# Reading an antibody interface on a DUF2007 protein

The target is a DUF2007 domain-containing protein from Gammaproteobacteria. The site is a mostly helical surface with flanking loops, where basic and acidic side chains mix with a few hydrophobic ones.

Target sequence: MLELYQAADRVEAQMLKDHLQQKGIETVIVGDHLSGAVGELPANIFPTLWVLEDRDLALAKRLTEAFFDRPPVSGEAWQCRVCGESIDAGFDICWNCGSPNPKENE

Starting antibody Fv: VH: QVQLQQWGAGLLKPSETLSLTCAVYGGSFRYWRWSWIRQPPGKGLEWIGEILHSGTTYYNPSLKSRVTMSVDTSKNQFSLKVSSVTAADTAVYFCARALVFIPPPDVWGKGTTVTVSS VL: QSVLTQPPSASGTPGQRVSISCSGSSSNIGRYQVWWYQQLPGTAPKLLIFRNNQRPSGVPDRFSGSKSGTSASLAISGLRSEDEADYYCAAYDSSLVADVFGTGTKVTVL

Every structure and outcome here is an in silico prediction, based on how a model rates the interface, and none is measured. Numbering runs sequentially along each chain and follows no antibody scheme. Antibody residues are marked heavy or light, and unmarked residues belong to the target. Each design is built on the current lead, initially the starting Fv, and compared with it.

## The light-chain surface

Q: What does light R51D + light V97E do?

A: Predicted affinity is higher, and this design becomes the current lead. In CDR-L2, light R51 hydrogen-bonds to N96, whereas the aspartate forms a salt bridge with K23. In CDR-L3, light V97 only grazes A58, while the longer glutamate packs against it. Both acids plausibly suit this lysine- and arginine-bearing surface, though their contributions cannot be separated here.

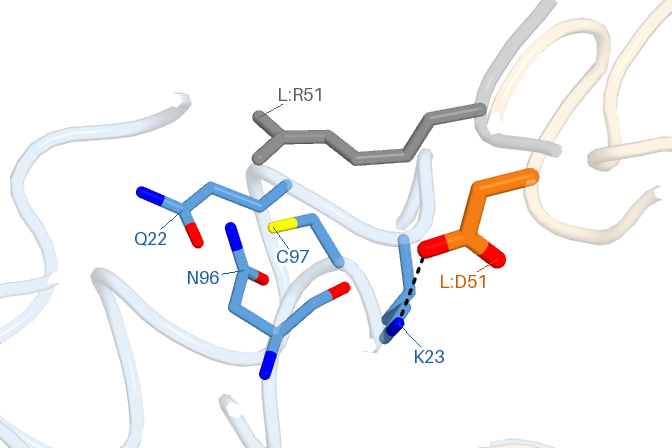
Light R51D near Q22, K23 and N96, with the old side chain gray, the new one orange and target residues blue. Here and below, any dashes link polar atoms that lie close in one sampled model; a bond that most other predictions lack is treated as absent in the text.

Q: How does heavy H53Y + light S26D + light Y92D fare?

A: It underperforms in silico. Heavy H53 hydrogen-bonds to D69, which the tyrosine hardly reaches, and light 26 stays at the fringe of R55. Light D92 keeps the contact with L59 and adds a salt bridge to R62, so a new charge pair does not guarantee a better design.

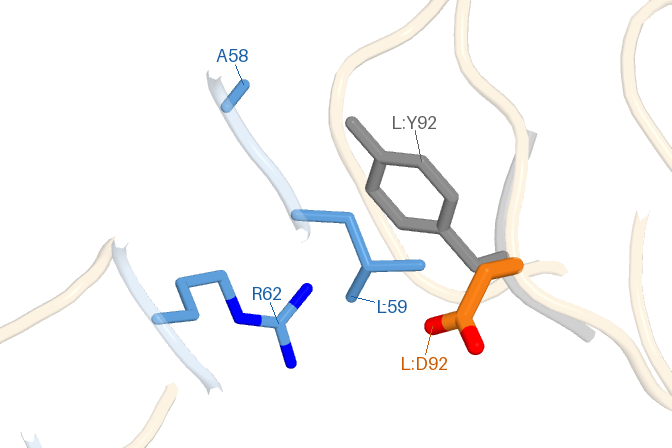
Light Y92D beside A58, L59 and R62.

Q: What about light S27E + light F50V + light Y92K?

A: This design is predicted to bind far worse, and it cannot be placed reliably on the target. In the lead, light S27 brushes R55, light F50 rests on C97 and G98, and light Y92 covers L59. Removing aromatic packing and putting a lysine near R62 may both contribute.

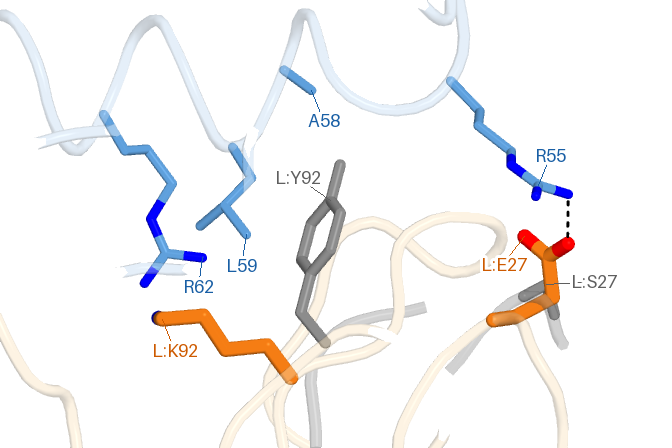
Light Y92K and light S27E with R55, A58, L59 and R62.

Q: What follows from light S26Y + light D51K?

A: Predicted affinity is lower. Light Y26 makes fuller contact with R55 than serine does. Light K51 hydrogen-bonds to N96, but replaces the K23 salt bridge with neighbouring positive charges, and light Q33 loses its packing on K23. The charge reversal is the likelier cause.

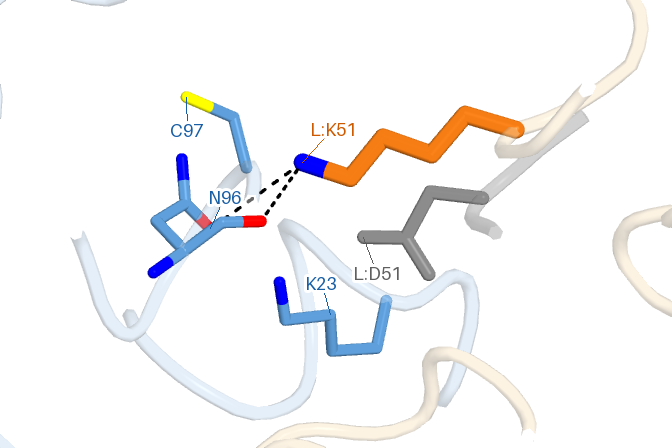
Light D51K with K23, N96 and C97.

## The heavy chain around D69

Q: What does heavy R30G do?

A: It is predicted to bind more tightly and is carried into the current lead. In CDR-H1, the arginine's salt bridge to D69 disappears, and glycine makes no lasting contact. Elsewhere, however, heavy L52 gains packing on A66, heavy H53 a backbone hydrogen bond to D69, and heavy R97 a salt bridge to D92. A small, flexible residue may let the neighbouring loops settle better.

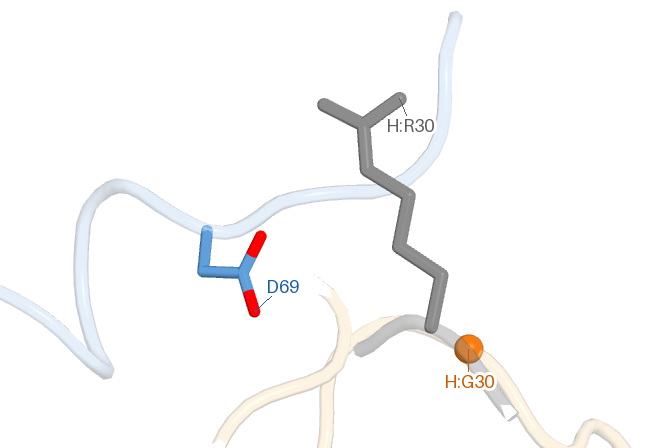
Heavy R30G beside D69.

Q: How does heavy L52H compare?

A: It is predicted to be harmful. The CDR-H2 leucine lies across E65, A66 and D69, while histidine hydrogen-bonds to D69 but leaves A66. Heavy T56 and heavy Y58 gain hydrogen bonds to E65, yet the backbone-mediated bonds from heavy H53 to D69 and heavy Y58 to K61 go. The new polar contacts seem a poor trade for leucine's fit.

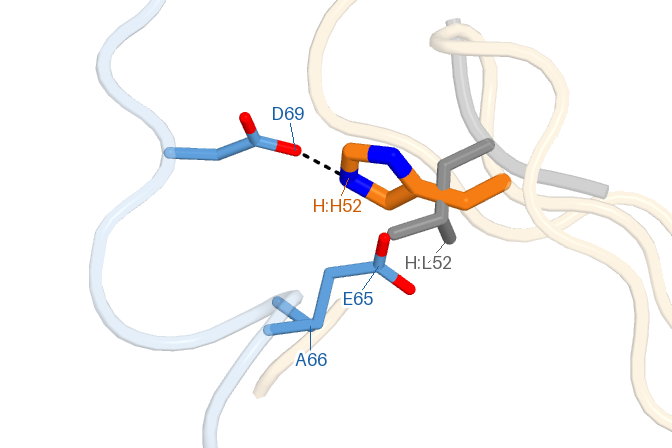
Heavy L52H against E65, A66 and D69.

## CDR-H3 and the helix carrying R62

Q: What happens with heavy Y58R + heavy F101S + light R31E?

A: Predicted affinity is far lower, with no dependable binding geometry. In the lead, heavy Y58 lies against R62 and E65, heavy F101 against H19, K23, L63 and F67, and light R31 pairs with D56. The substitutions could put like charges beside both R62 and D56 while stripping hydrophobic contact, so none can be singled out.

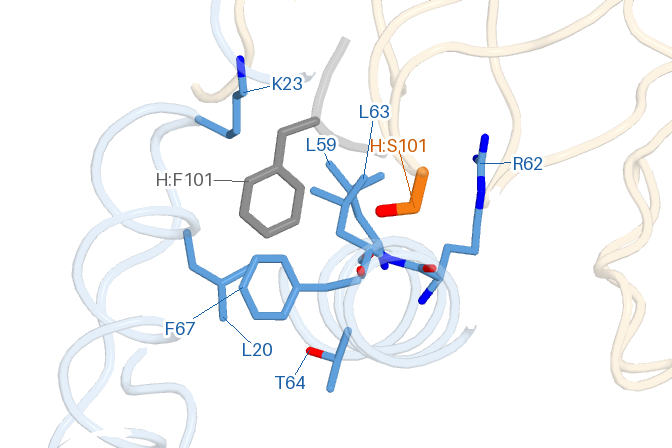
Heavy F101S laid onto the lead's pose, near K23, L63 and F67.

Q: What is the effect of heavy P104G?

A: It is predicted to be harmless, with no gain, so the lead stands. Neither proline nor glycine holds a contact with the target, and the loss of heavy V100's packing on F67 has little apparent cost.

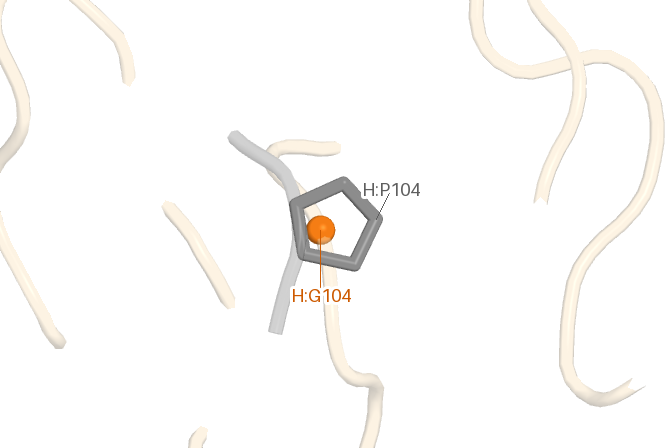
Heavy P104G, with no target residue close enough to draw.

Q: How does heavy L52W + light D99E do?

A: It is predicted to bind more weakly. Tryptophan touches the same residues as leucine, and glutamate keeps the salt bridge to R62. Nearby, heavy Y58 swaps its hydrogen bond from K61 to E65, heavy H53 loses its backbone bond to D69, and heavy V100 leaves F67. The larger side chains may preserve their own contacts by displacing their neighbours.

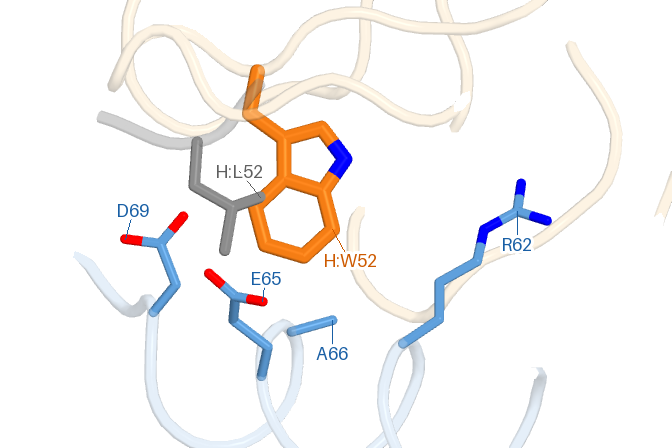
Heavy L52W with R62, E65, A66 and D69.

Q: What does heavy I102T change?

A: Predicted affinity is about the same, and the lead is kept. Isoleucine packs against W95, whereas threonine hydrogen-bonds to the N96 backbone. Heavy W32 picks up W95 and heavy R97 loses its bridge to D92, among other exchanges that appear to cancel.

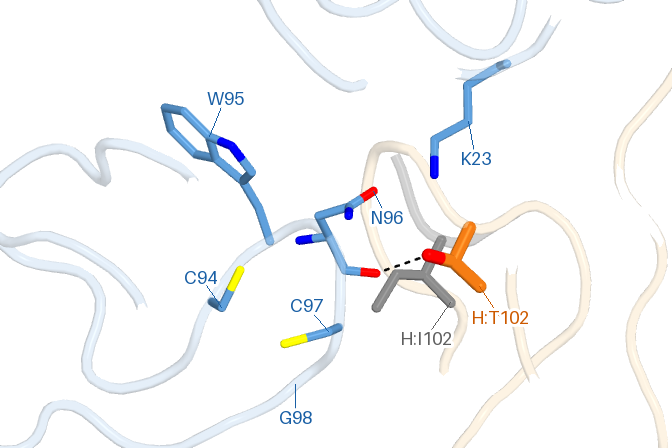
Heavy I102T near W95, N96 and C97.

Q: And heavy F101P + light Q33V?

A: It performs on a par with the lead in silico and is not adopted. Proline keeps H19 and reaches W95, but gives up K23, L63 and F67. Valine still touches K23 without glutamine's hydrogen bond to the Q22 backbone. The contacts do not explain why these losses cost so little.

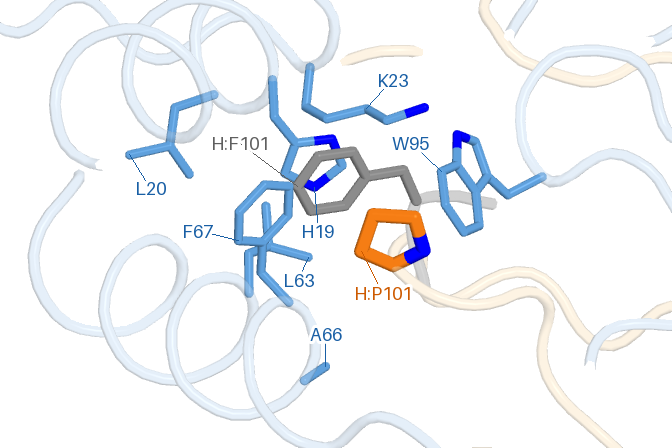
Heavy F101P among H19, K23, F67 and W95.

Q: What comes of heavy F101Y + light Y92A?

A: The pair is predicted to bind worse. Heavy Y101 retains H19, F67 and the backbone bond to K23, with its other packing moving from K23 and L63 to F91 and W95. Light A92 still touches L59 but offers much less surface than tyrosine. That may be the cost, though neither substitution is tested alone.

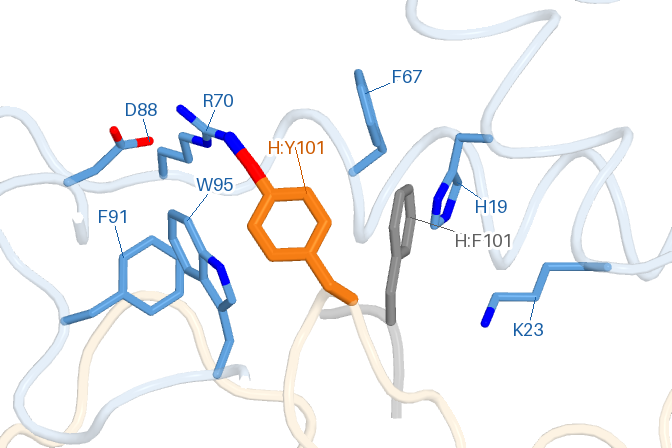
Heavy F101Y among H19, F67, F91 and W95.

Q: What does light D99R do?

A: It is predicted to be very harmful, and no credible complex emerges. The CDR-L3 aspartate forms a salt bridge with R62. Arginine would remove that attraction and set a positive charge in its place, which probably explains the size of the drop.

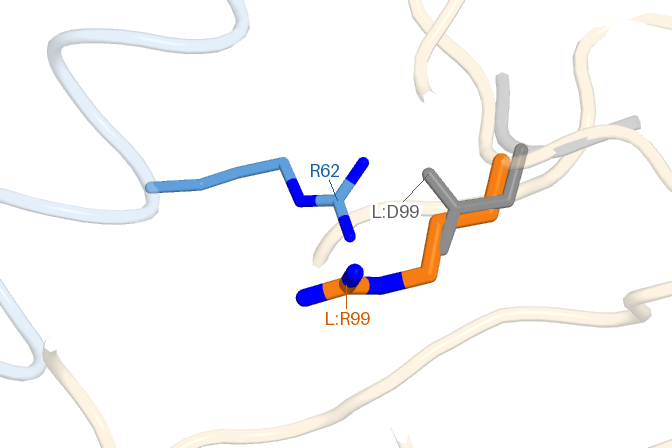
Light D99R laid onto the lead's pose, beside R62.

## The edge facing D92 to G98

Q: How does light F50Y fare?

A: Predicted binding is essentially unchanged, so the lead stays. This framework position rests on N96 and C97 with either ring. The added hydroxyl hydrogen-bonds to the N96 backbone, perhaps gaining little over a bond to water.

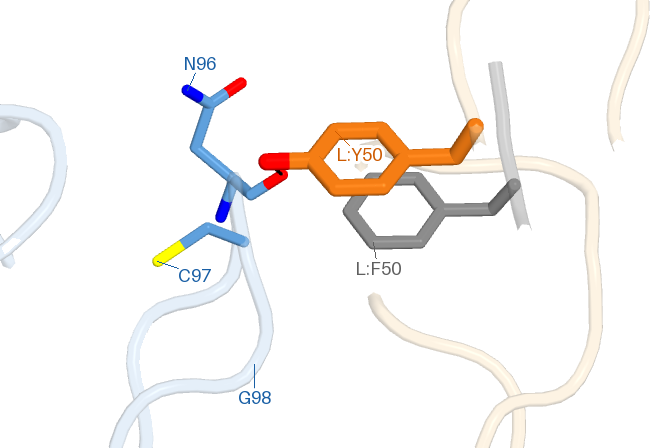
Light F50Y against N96, C97 and G98.

Q: What about heavy I102S?

A: It is predicted to be neutral and is not carried forward. Like threonine, serine exchanges packing on W95 for a hydrogen bond to the N96 backbone, while heavy W32 takes up W95. This position seems to accept small polar side chains as readily as isoleucine.

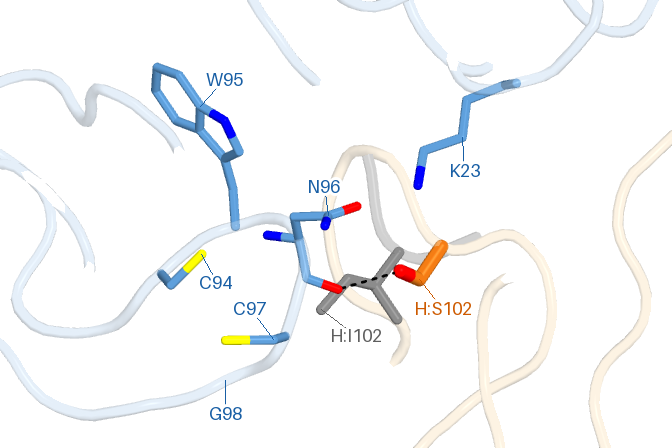
Heavy I102S near W95, N96 and G98.

Q: What happens with heavy R97H + heavy P103G + heavy P104G?

A: It outperforms in silico and becomes the current lead. Heavy H97 drops the arginine's bridge to D92, heavy G103 just brushes K23, and heavy 104 still has no stable contact. The antibody shifts on the target: heavy I102 gains a backbone hydrogen bond to K23 and light D51 bonds to Q22, while some contacts go, including heavy F101 on H19. Replacing rigid prolines may let CDR-H3 reseat, although heavy P104G alone makes no difference and the other substitutions are not isolated.

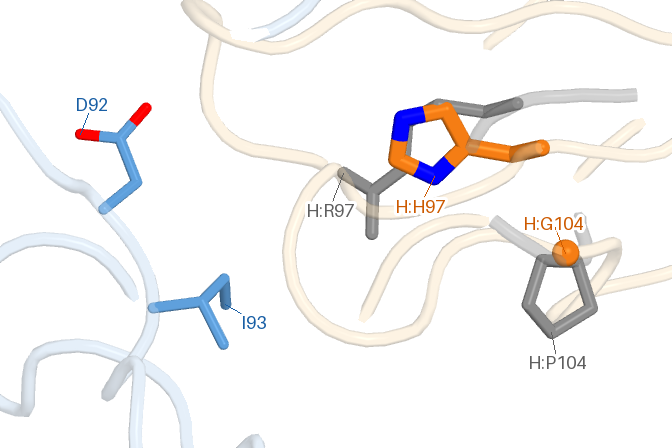
Heavy R97H and heavy P104G with D92 and I93.

## The light chain along D56 to L59

Q: What is the effect of light E97R?

A: Predicted affinity is much lower, and the antibody's placement becomes uncertain. The glutamate packs against A58, which by itself does not explain so large a drop. With K61 nearby, charge repulsion is a reasonable inference, and arginine's bulk may add to it.

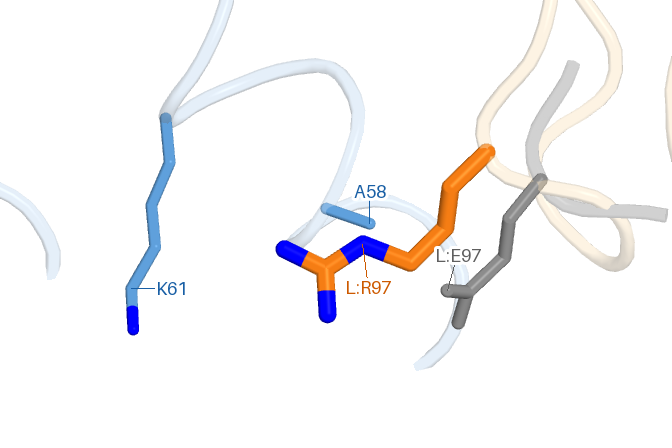
Light E97R laid onto the lead's pose, near A58 and K61.

Q: How does light Y32F compare?

A: It is predicted to bind more weakly. The CDR-L1 ring still lies on D56 and L59, but without its hydroxyl it cannot hydrogen-bond to D56. Light E97 also slips off A58, and heavy T56 off E65. That hydrogen bond probably helps position the antibody.

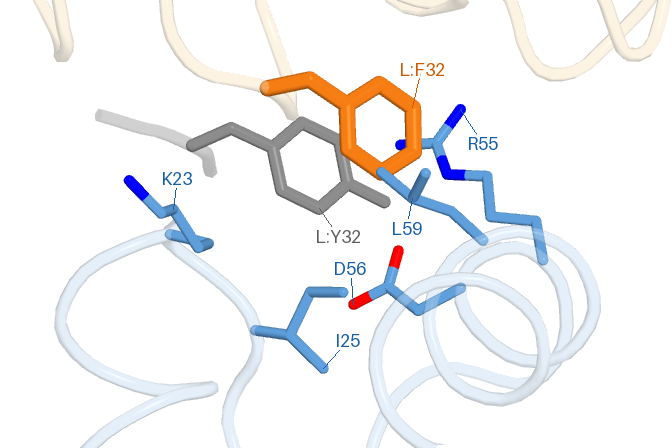
Light Y32F beside R55, D56 and L59.

## The whole interface

The best design overall carries heavy R30G + heavy R97H + heavy P103G + heavy P104G + light R51D + light V97E. It is predicted to bind far better than the starting Fv, with moderate confidence in the modelled interface.

Final sequence: VH: QVQLQQWGAGLLKPSETLSLTCAVYGGSFGYWRWSWIRQPPGKGLEWIGEILHSGTTYYNPSLKSRVTMSVDTSKNQFSLKVSSVTAADTAVYFCAHALVFIGGPDVWGKGTTVTVSS VL: QSVLTQPPSASGTPGQRVSISCSGSSSNIGRYQVWWYQQLPGTAPKLLIFDNNQRPSGVPDRFSGSKSGTSASLAISGLRSEDEADYYCAAYDSSLEADVFGTGTKVTVL

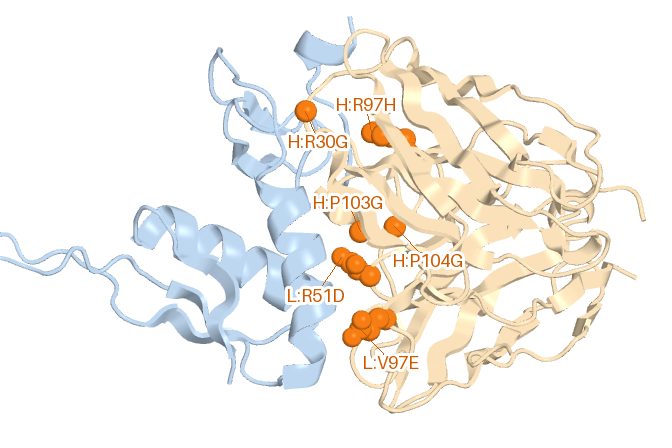
The final complex, with the target pale blue, the antibody pale orange and side chains that differ from the start as orange spheres.

The predictions favor acidic side chains facing the target's basic residues. Light D99 and heavy E50 pair with R62, light D51 pairs with K23, and light E97 sits on A58 near K61. Arginine at light 97 or light 99 is the clearest thing to avoid, and designs with a basic residue at light 51 also rank lower.

Around D56 and L59, they favor tyrosine at light 32, hydroxyl included. Tyrosine also looks preferable at light 92, though it is only replaced alongside other substitutions. On A66, leucine at heavy 52 is favored over histidine and possibly over tryptophan.

Glycine is favored over arginine at heavy 30, as is the combination of histidine at heavy 97 with glycines at heavy 103 and heavy 104. In the best design, heavy 101 and heavy 102 hold K23 through backbone hydrogen bonds. In the preceding lead, heavy 102 tolerates small polar residues and light 50 accepts either phenylalanine or tyrosine. Added hydrogen bonds on that edge bring no predicted gain, and the salt bridges to D69 and D92 can be given up when the surrounding loops find other contacts.